Interviewer: How does the starting design, a 67-residue minibinder, sit on this DUF427 domain-containing protein from Rhodospirillaceae?

Target: MSLPNPAPGFLKHSDRSMNYSHSDKTIKVLFNEAILATTKGCIILIEENYSPVIYIPADDIRFEFMEKTQCSTYCPFKGTASYWNIKSDQNFEENAAWSYLDPFDEALIIRGYLAFYPNKVSAINIY

Starting binder: PPPPPPPDDDASKGMTVEQYMQYLILLIDLFQKENNEEILKSAISLMIRLIRKIKKENGDEDEDEDQ

Computed backbone of the complex, before any changes:
């Protein structure tokens, strides 16, 4: 049992809307000739004023194409994001995916998930 | 200084019309299953962004698009 780790962002923004929805749609992430991920277990994050984010279970990602970086950013609602580059043959995208490895309590549902920037992959196809 | 924006702020940067369309279809499917007004608001917001992107490409950038 872990210690409580509440998100401090809700102290100033108690009405911030963050909706996490499971989806059974098939998601495929493509990077040039490589299929980076295939899943039916994604979580869709919907935040007020932001585009939706597709979170993909880490177990469904082919990590041979992924390089963890030292980049990190802080979100007062989710925690500290870690980042990965994508590398396949002679193609490379810097900090193209992120994950909250130790998220605040309110975002625990996406622990063990990664999200990709749509403009840093070839496609995120939804079936 | 305030913390940098969350990485999710950048998620829509450079999305193509096709990506917007796929995301909209996903949101509509979710709304039909969950009936959550926040999903509908997100879909409307995303549609407005898509319309602005199409108008920009047809009016401003189609004649001068080099990038």
């Amino acid at each position: 049992m872990s210690l409580p780790n509440p998100a401090p962002g809700f102290l100033k923004h108690s009405d911030r809307s963050m909706n996490y929805s499971h989806s059974d749609k098939t998601i495929k992430v493509l990077f040039n000739e490589a299929i980076l991920a295939t899943t039916k277990g994604c979580i869709i994050l919907i935040e007020e004023n932001y585009s939706p984010v597709i979170y993909i279970p880490a177990d469904d990602i082919r990590f041979e194409f992924m390089e963890k970086t030292q980049c990190s950013t802080y979100c007062p609602f989710k925690g500290t994001a870690s980042y990965w580059n994508i590398k396949s043959d002679q193609n490379f995208e810097e900090n193209a995916a992120w994950s909250y490895l130790d998220p605040f309590d309110e975002a625990l549902i996406i622990r063990g998930y990664l999200a990709f920037y749509p403009n840093k992959v070839s496609a995120i196809n939804i079936y | 200084p305030p913390p940098p924006p969350p990485p999710d702020d950048d998620a829509s940067k450079g999305m193509t019309v096709e990506q917007y369309m796929q995301y909209l279809i996903l949101l509509i499917d979710l709304f039909q299953k969950e009936n959550n007004e926040e999903i509908l608001k997100s879909a409307i917001s995303l549609m407005i962004r898509l319309i602005r992107k199409i108008k920009k490409e047809n009016g401003d950038e189609d004649e001068d698009e080099d990038q």

Designer: All structures and binding outcomes here are computed, not measured. Binder helices 2 and 3 lay Y23, L26, L27, L30, I39 and L46 across a hydrophobic patch formed by target I44, I46, P52, I54 and I126. In helix 1, binder P7 rests against target A81, Y83 and W98, while binder D8 pairs with target K78.

Interviewer: What happens with L27K + K33R? Binder L27 touches target I46 and P52, and binder K33 forms a salt bridge with target D24.

Designer: Predicted binding is far weaker, and the variant cannot be placed reliably. Putting a charge into the hydrophobic patch is the likelier cause, though neither substitution is isolated.

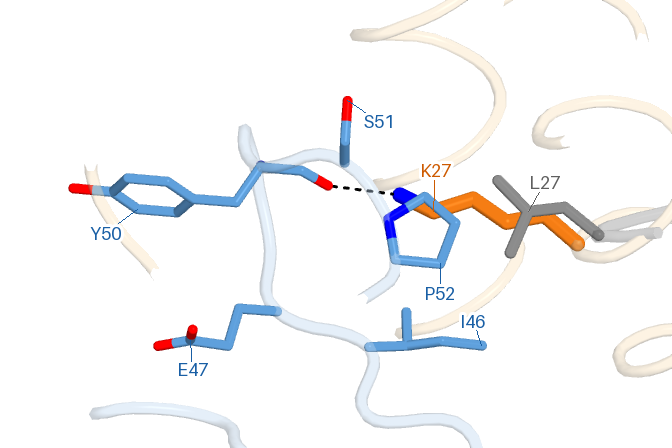
L27K near target I46 and P52, with the old side chain gray, the new one orange and target residues blue. These views use one predicted model apiece and draw its polar contacts as dashes; the text counts only contacts that most of the models share.

Interviewer: And S12H + K13L + L26M + R49H? The three polar residues hydrogen-bond to target N49, S51 and N119 between them; the leucine contacts target K25, I44, I54 and I126.

Designer: This is predicted to weaken binding. Those hydrogen bonds disappear, which may explain it, while methionine keeps the isoleucines but loses target K25.

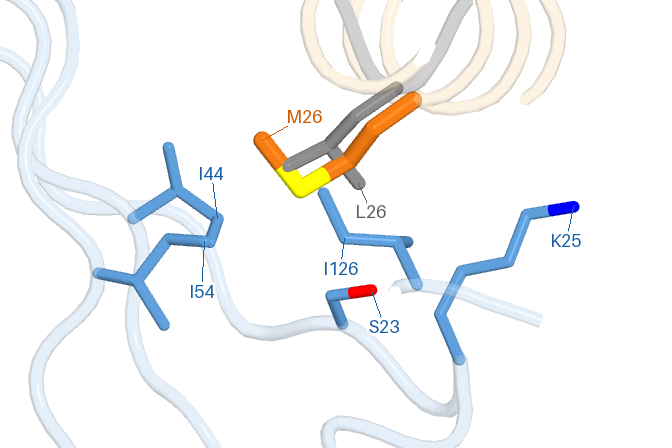
L26M beside target K25, I44, I54 and I126.

Interviewer: What about D9G + D10K in helix 1? Binder D9 grazes target Y50, and binder D10 has no consistent partner.

Designer: The pair is predicted to be tolerated, without a gain. Contacts hardly change, suggesting neither aspartate contributes much. The starting design remains the running best.

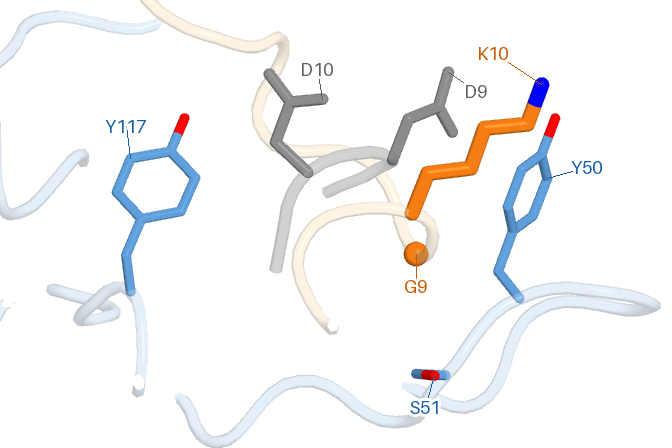
D9G + D10K near target Y50, S51 and Y117.

Interviewer: How does P3F + D8E fare? The loop proline has no lasting contact; the aspartate pairs with target K78, close to the negative target E47.

Designer: Predicted affinity is higher, and both substitutions enter the running best. Binder E8 keeps the salt bridge, hydrogen-bonds to target Y55 and Y100, and nestles against target Y50, V53 and W98. Binder F3 finds no partner, so glutamate's extra reach is the probable explanation.

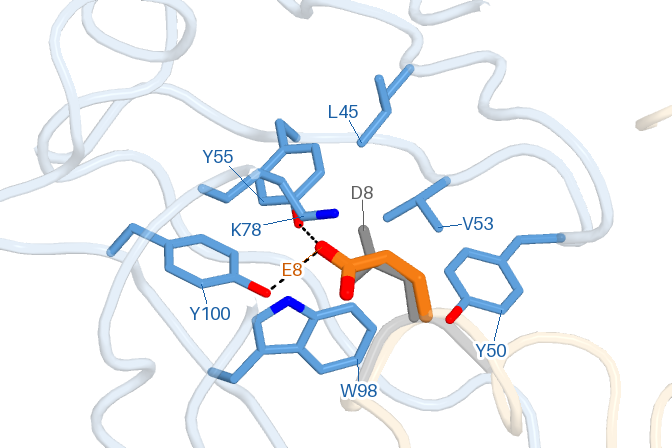
D8E among target Y55, K78, W98 and Y100.

Interviewer: On that background, what of P6T + D10K + Y23N + E38L? In order, the old residues touch target Y50 and C75, Y117 faintly, I54 and I126, and S17.

Designer: Predicted binding is about the same, so none is kept. Binder L38 spreads over target S17, M18, N19, I46 and E48, and binder K10 meets target Y117. But the asparagine trades both isoleucines for target P52, and the threonine misses target Y50. Gains and losses may cancel.

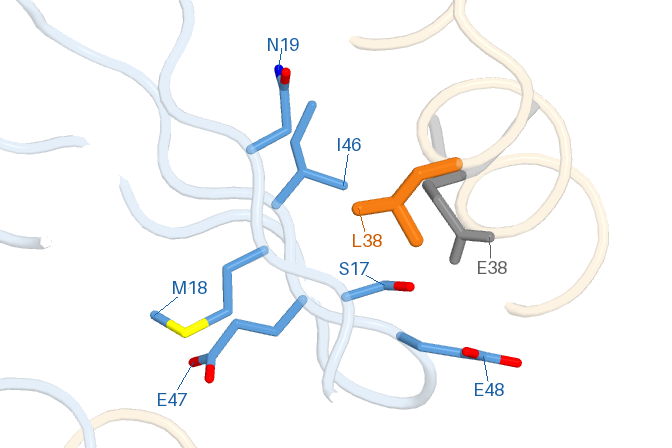
E38L beside target S17, M18, N19, I46 and E48.

Interviewer: And E8Q + Y23M? The glutamate holds target K78, Y55 and Y100; the tyrosine lies on target I54 and I126.

Designer: Predicted affinity is lower. Methionine keeps both isoleucines and adds target P52, whereas glutamine retains only target Y50. Since glutamine is about as long as glutamate, the charge probably matters as well as the reach.

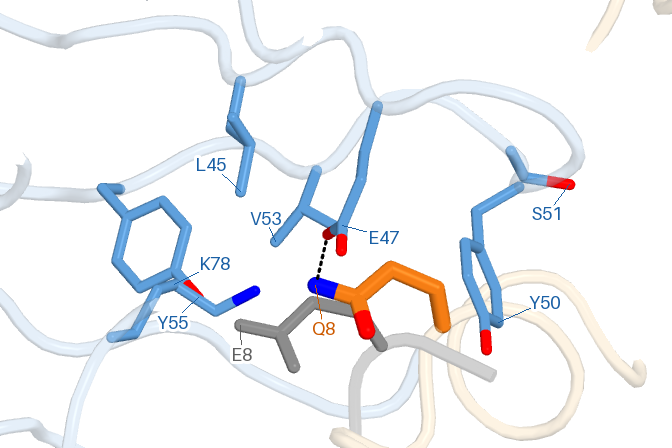
E8Q near target Y50, Y55 and K78.

Interviewer: What does M15K + L26W do? The loop methionine touches target P118, and the leucine sits among target K25, I44, I54 and I126.

Designer: It is predicted to be severely damaging. No dependable binding arrangement emerges. Tryptophan may be too bulky for the leucine's place, and lysine may suit the neighbouring target proline poorly.

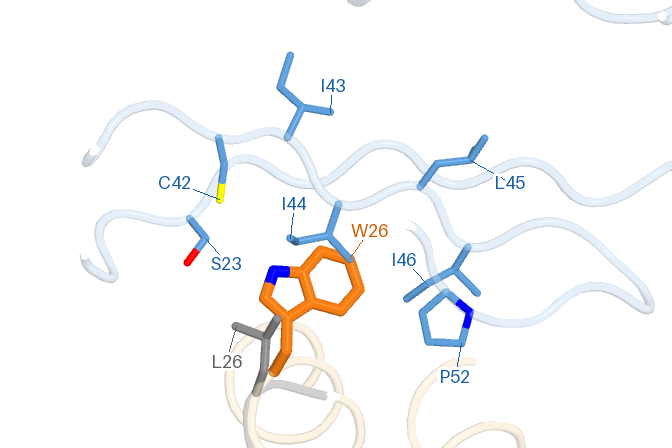
L26W, laid onto the earlier design's pose, near target I44, I46 and P52.

Interviewer: Consider Y23N + N36S. Binder Y23 covers target I54 and I126, and binder N36, in a loop, hydrogen-bonds to target N19.

Designer: Predicted binding is much weaker. Both replacements only brush those partners, so lost packing and a lost hydrogen bond could each contribute. Y23N also appeared in an earlier neutral variant, where its companions may have compensated.

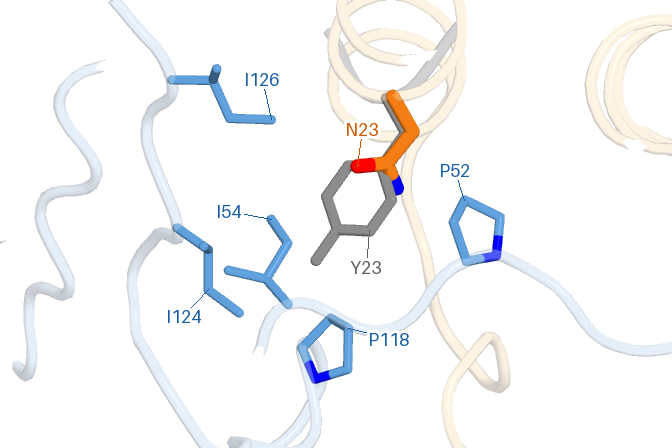
Y23N near target P52, I54 and I126.

Interviewer: What about I39F + S42V in helix 3? The isoleucine rests on target I46, and the serine skims target I46 and P52.

Designer: Together they are predicted to weaken binding. Both new residues pack against target I46, and valine against target P52 too, but binder L26 loses target I54 and binder L30 loses target S21. The added bulk may displace helix 2.

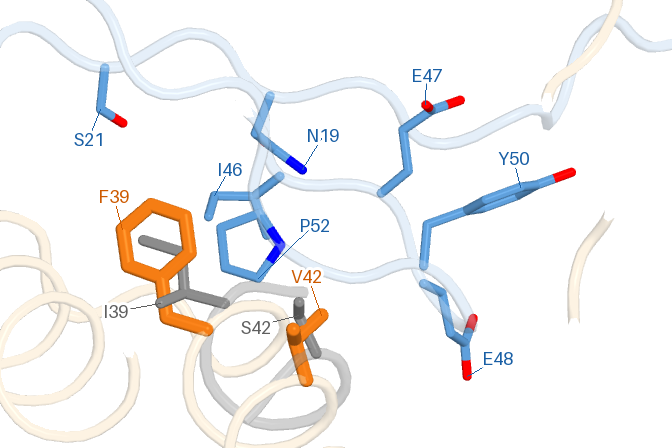
I39F + S42V around target I46 and P52.

Interviewer: And E8V + E34Y + N36L + S42R? Binder E8 has its polar network; the others, respectively, hydrogen-bond to target S21, hydrogen-bond to target N19, and skim target I46 and P52.

Designer: Predicted affinity is far lower. Valine merely grazes target Y50, and binder P6 and D9 lose their packing. Tyrosine bonds to the backbone of target H22 and arginine meets target I46, while leucine scarcely reaches target N19. Losing the glutamate network is plausibly the main cost.

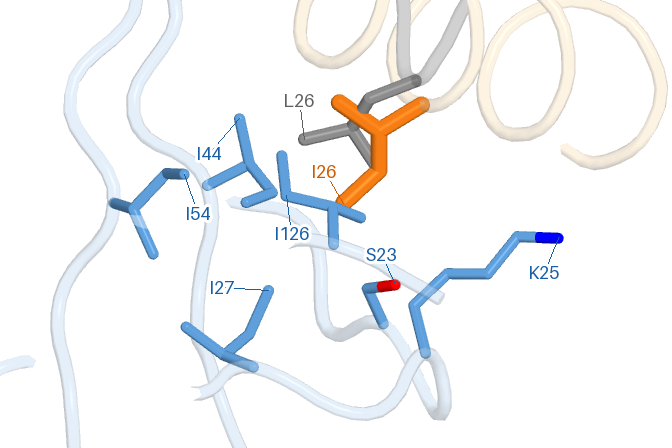
L26I beside target K25, I44, I54 and I126.

Interviewer: Take P7M + L26I separately. Binder P7 lies against target A81, Y83 and W98, and binder L26 against target K25, I44, I54 and I126.

Designer: That pair is predicted to weaken binding greatly. Methionine makes only glancing contact with target Y83 and Y117, and isoleucine misses target I54. Shape seems to matter beyond hydrophobicity, though either substitution could dominate. Neither this variant nor the one containing E8V is kept.

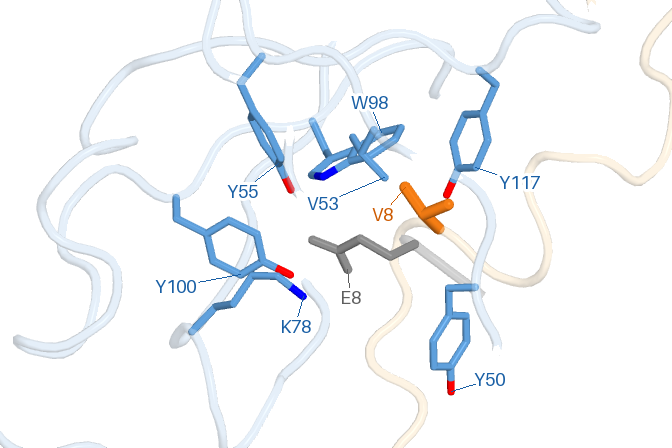
E8V near target Y50, Y55, K78 and Y100.

Interviewer: How about P5D + D10K + M15L + E38L? The proline has no steady partner, the aspartate grazes target Y117, the methionine touches target P118, and the glutamate hydrogen-bonds to target S17.

Designer: This is predicted to strengthen binding, and all four join the running best. Binder L38 again covers target S17, M18, N19, I46 and E48. Binder K10 leans on target Y117 despite the nearby positive target K120, binder L15 keeps target P118, and binder D5 stays free. Broader packing probably helps, this time without Y23N, but no single substitution can take the credit.

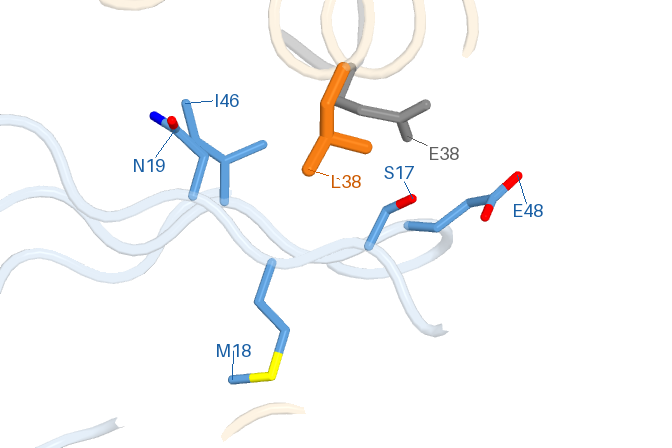
E38L among target S17, M18, N19, I46 and E48.

Interviewer: What follows from P1D + D9A? The terminal proline has no stable contact, and the aspartate now rests on target Y50.

Designer: Predicted affinity is essentially unchanged, so the running best stands. Alanine preserves that contact. Binder D1 gains a salt bridge to target K12, perhaps too exposed and mobile to be worth much.

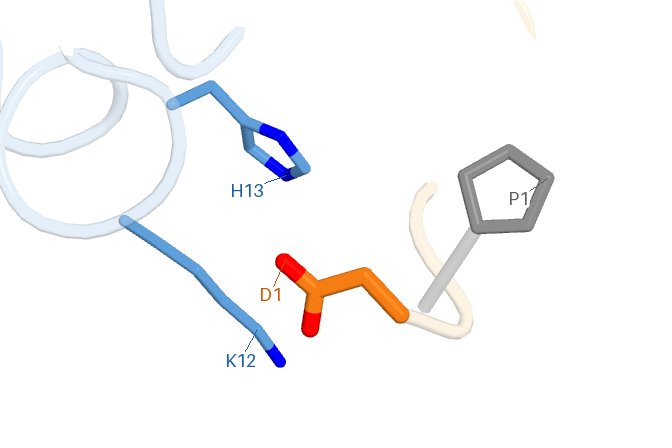
P1D near target K12 and H13.

Interviewer: And P4R + L38K + L46N + R49K? Binder P4 brushes target Y74, binder L38 has its broad footprint, and binder L46 and R49 both contact target S51.

Designer: They are predicted to be tolerated, with no gain, and are not kept. Binder K38 touches target N19 and hydrogen-bonds to the backbone of target M18; the other three make little or no contact. The contacts don't fully explain why so little changes, but leucine at binder position 38 appears replaceable.

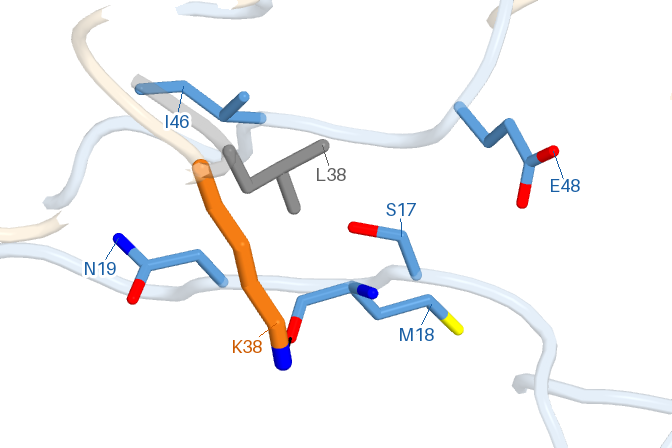
L38K beside target M18 and N19.

Interviewer: What of E8G + L26F + E34D + I39R? The old residues engage, in order, the site around target K78, the cluster around target I54, target S21 and target I46.

Designer: The combination is predicted to be highly damaging, and the binder has no trustworthy placement. Glycine removes the glutamate side chain, phenylalanine adds bulk and arginine brings charge to a hydrophobic contact. Any of these could be responsible.

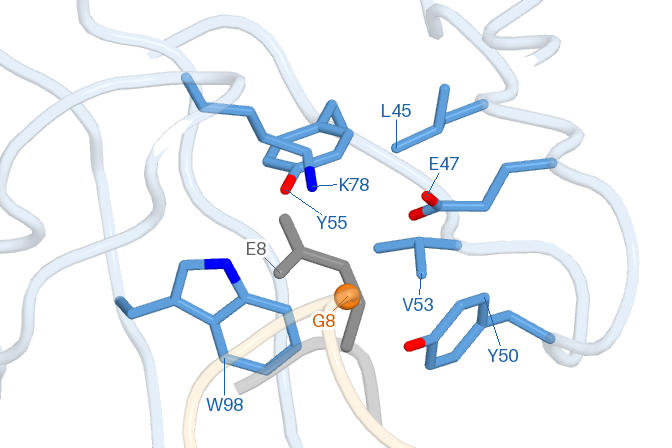
E8G near target Y55, K78 and W98.

Interviewer: How does S42N + E57D compare? In helix 3, the serine just reaches target I46, while the glutamate has no regular partner.

Designer: Predicted binding holds level, and the running best is unchanged. Asparagine settles against target I46 and hydrogen-bonds to the backbone of target Y50; the aspartate stays unengaged. The new bond may only repay the cost of shedding water.

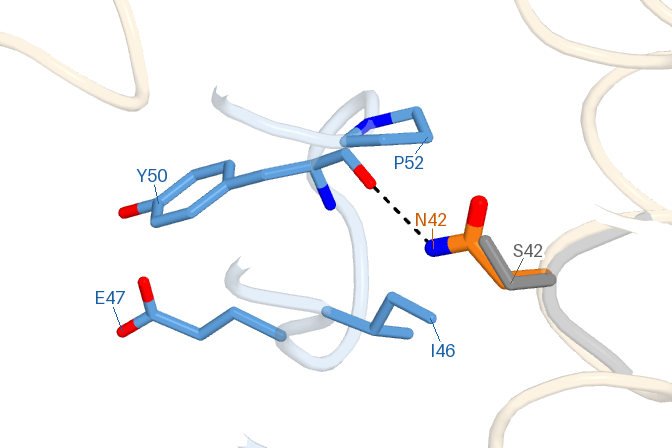
S42N beside target I46 and Y50.

Interviewer: And A11F + Y23L + L26V + K33H? The alanine touches target W98 and Y117, the tyrosine now target S51 and P52, and the leucine target I44, I54 and I126. The lysine pairs with target D24.

Designer: Predicted affinity is much lower. Phenylalanine adds target V53, F116 and P118, and binder L23 moves to target I54, but valine loses that isoleucine and histidine loses the salt bridge. The extra packing apparently cannot offset those losses, or itself strains the fit.

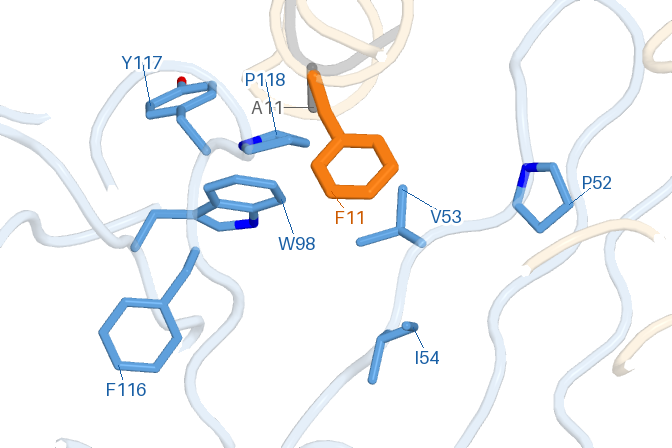
A11F among target V53, W98, F116, Y117 and P118.

Interviewer: What happens with F3W + P7V + Y23I + L27V? The phenylalanine is free, the proline meets target Y83, W98 and Y117, the tyrosine target S51 and P52, and the leucine target I46 and P52.

Designer: Predicted binding is weaker. Tryptophan finds target H13, isoleucine keeps target P52, and binder V27 retains both partners. However, binder V7 only skims target Y117, and binder E8 loses its hydrogen bond to target Y100. The proline may help position its neighbour.

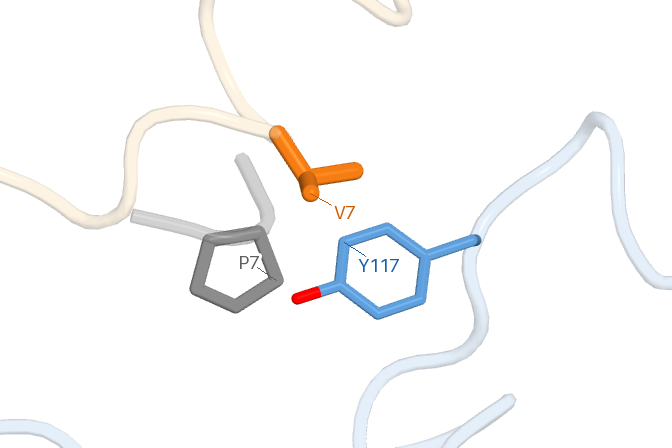
P7V near target Y117, with the old binder laid onto the new pose.

Interviewer: Which design comes out best overall?

Designer: The one carrying P3F + P5D + D8E + D10K + M15L + E38L, whose predicted binding is far stronger than the starting design's, with a confidently modelled interface.

Final binder: PPFPDPPEDKASKGLTVEQYMQYLILLIDLFQKENNELILKSAISLMIRLIRKIKKENGDEDEDEDQ

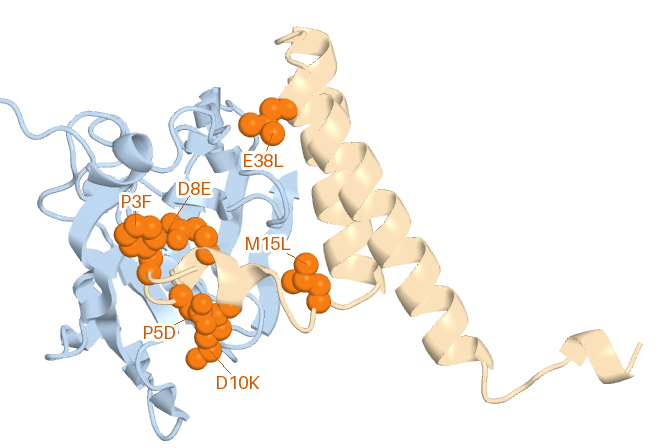
The final complex, with the target pale blue, the binder pale orange and side chains that differ from the start as orange spheres.

Interviewer: So what does this target want from a binder?

Designer: The predictions favor glutamate at binder position 8, charged to pair with target K78 and long enough to reach target Y55 and Y100. Variants with aspartate, glutamine, valine or glycine there fare worse. Beside it, they favor binder P7 against the target's aromatic residues.

On the hydrophobic patch, they favor retaining binder L26, L27, L30 and I39, with Y23 alongside. Every variant replacing binder L26 has lower predicted affinity, although each carries other substitutions. Around the edge, binder K33, E34 and N36 supply polar partners for target D24, S21 and N19. Binder L38 packs broadly, though lysine is tolerated there in combination.

The predictions argue against charge or extra bulk within the hydrophobic patch, and against giving up established contacts to collect new ones at the margins.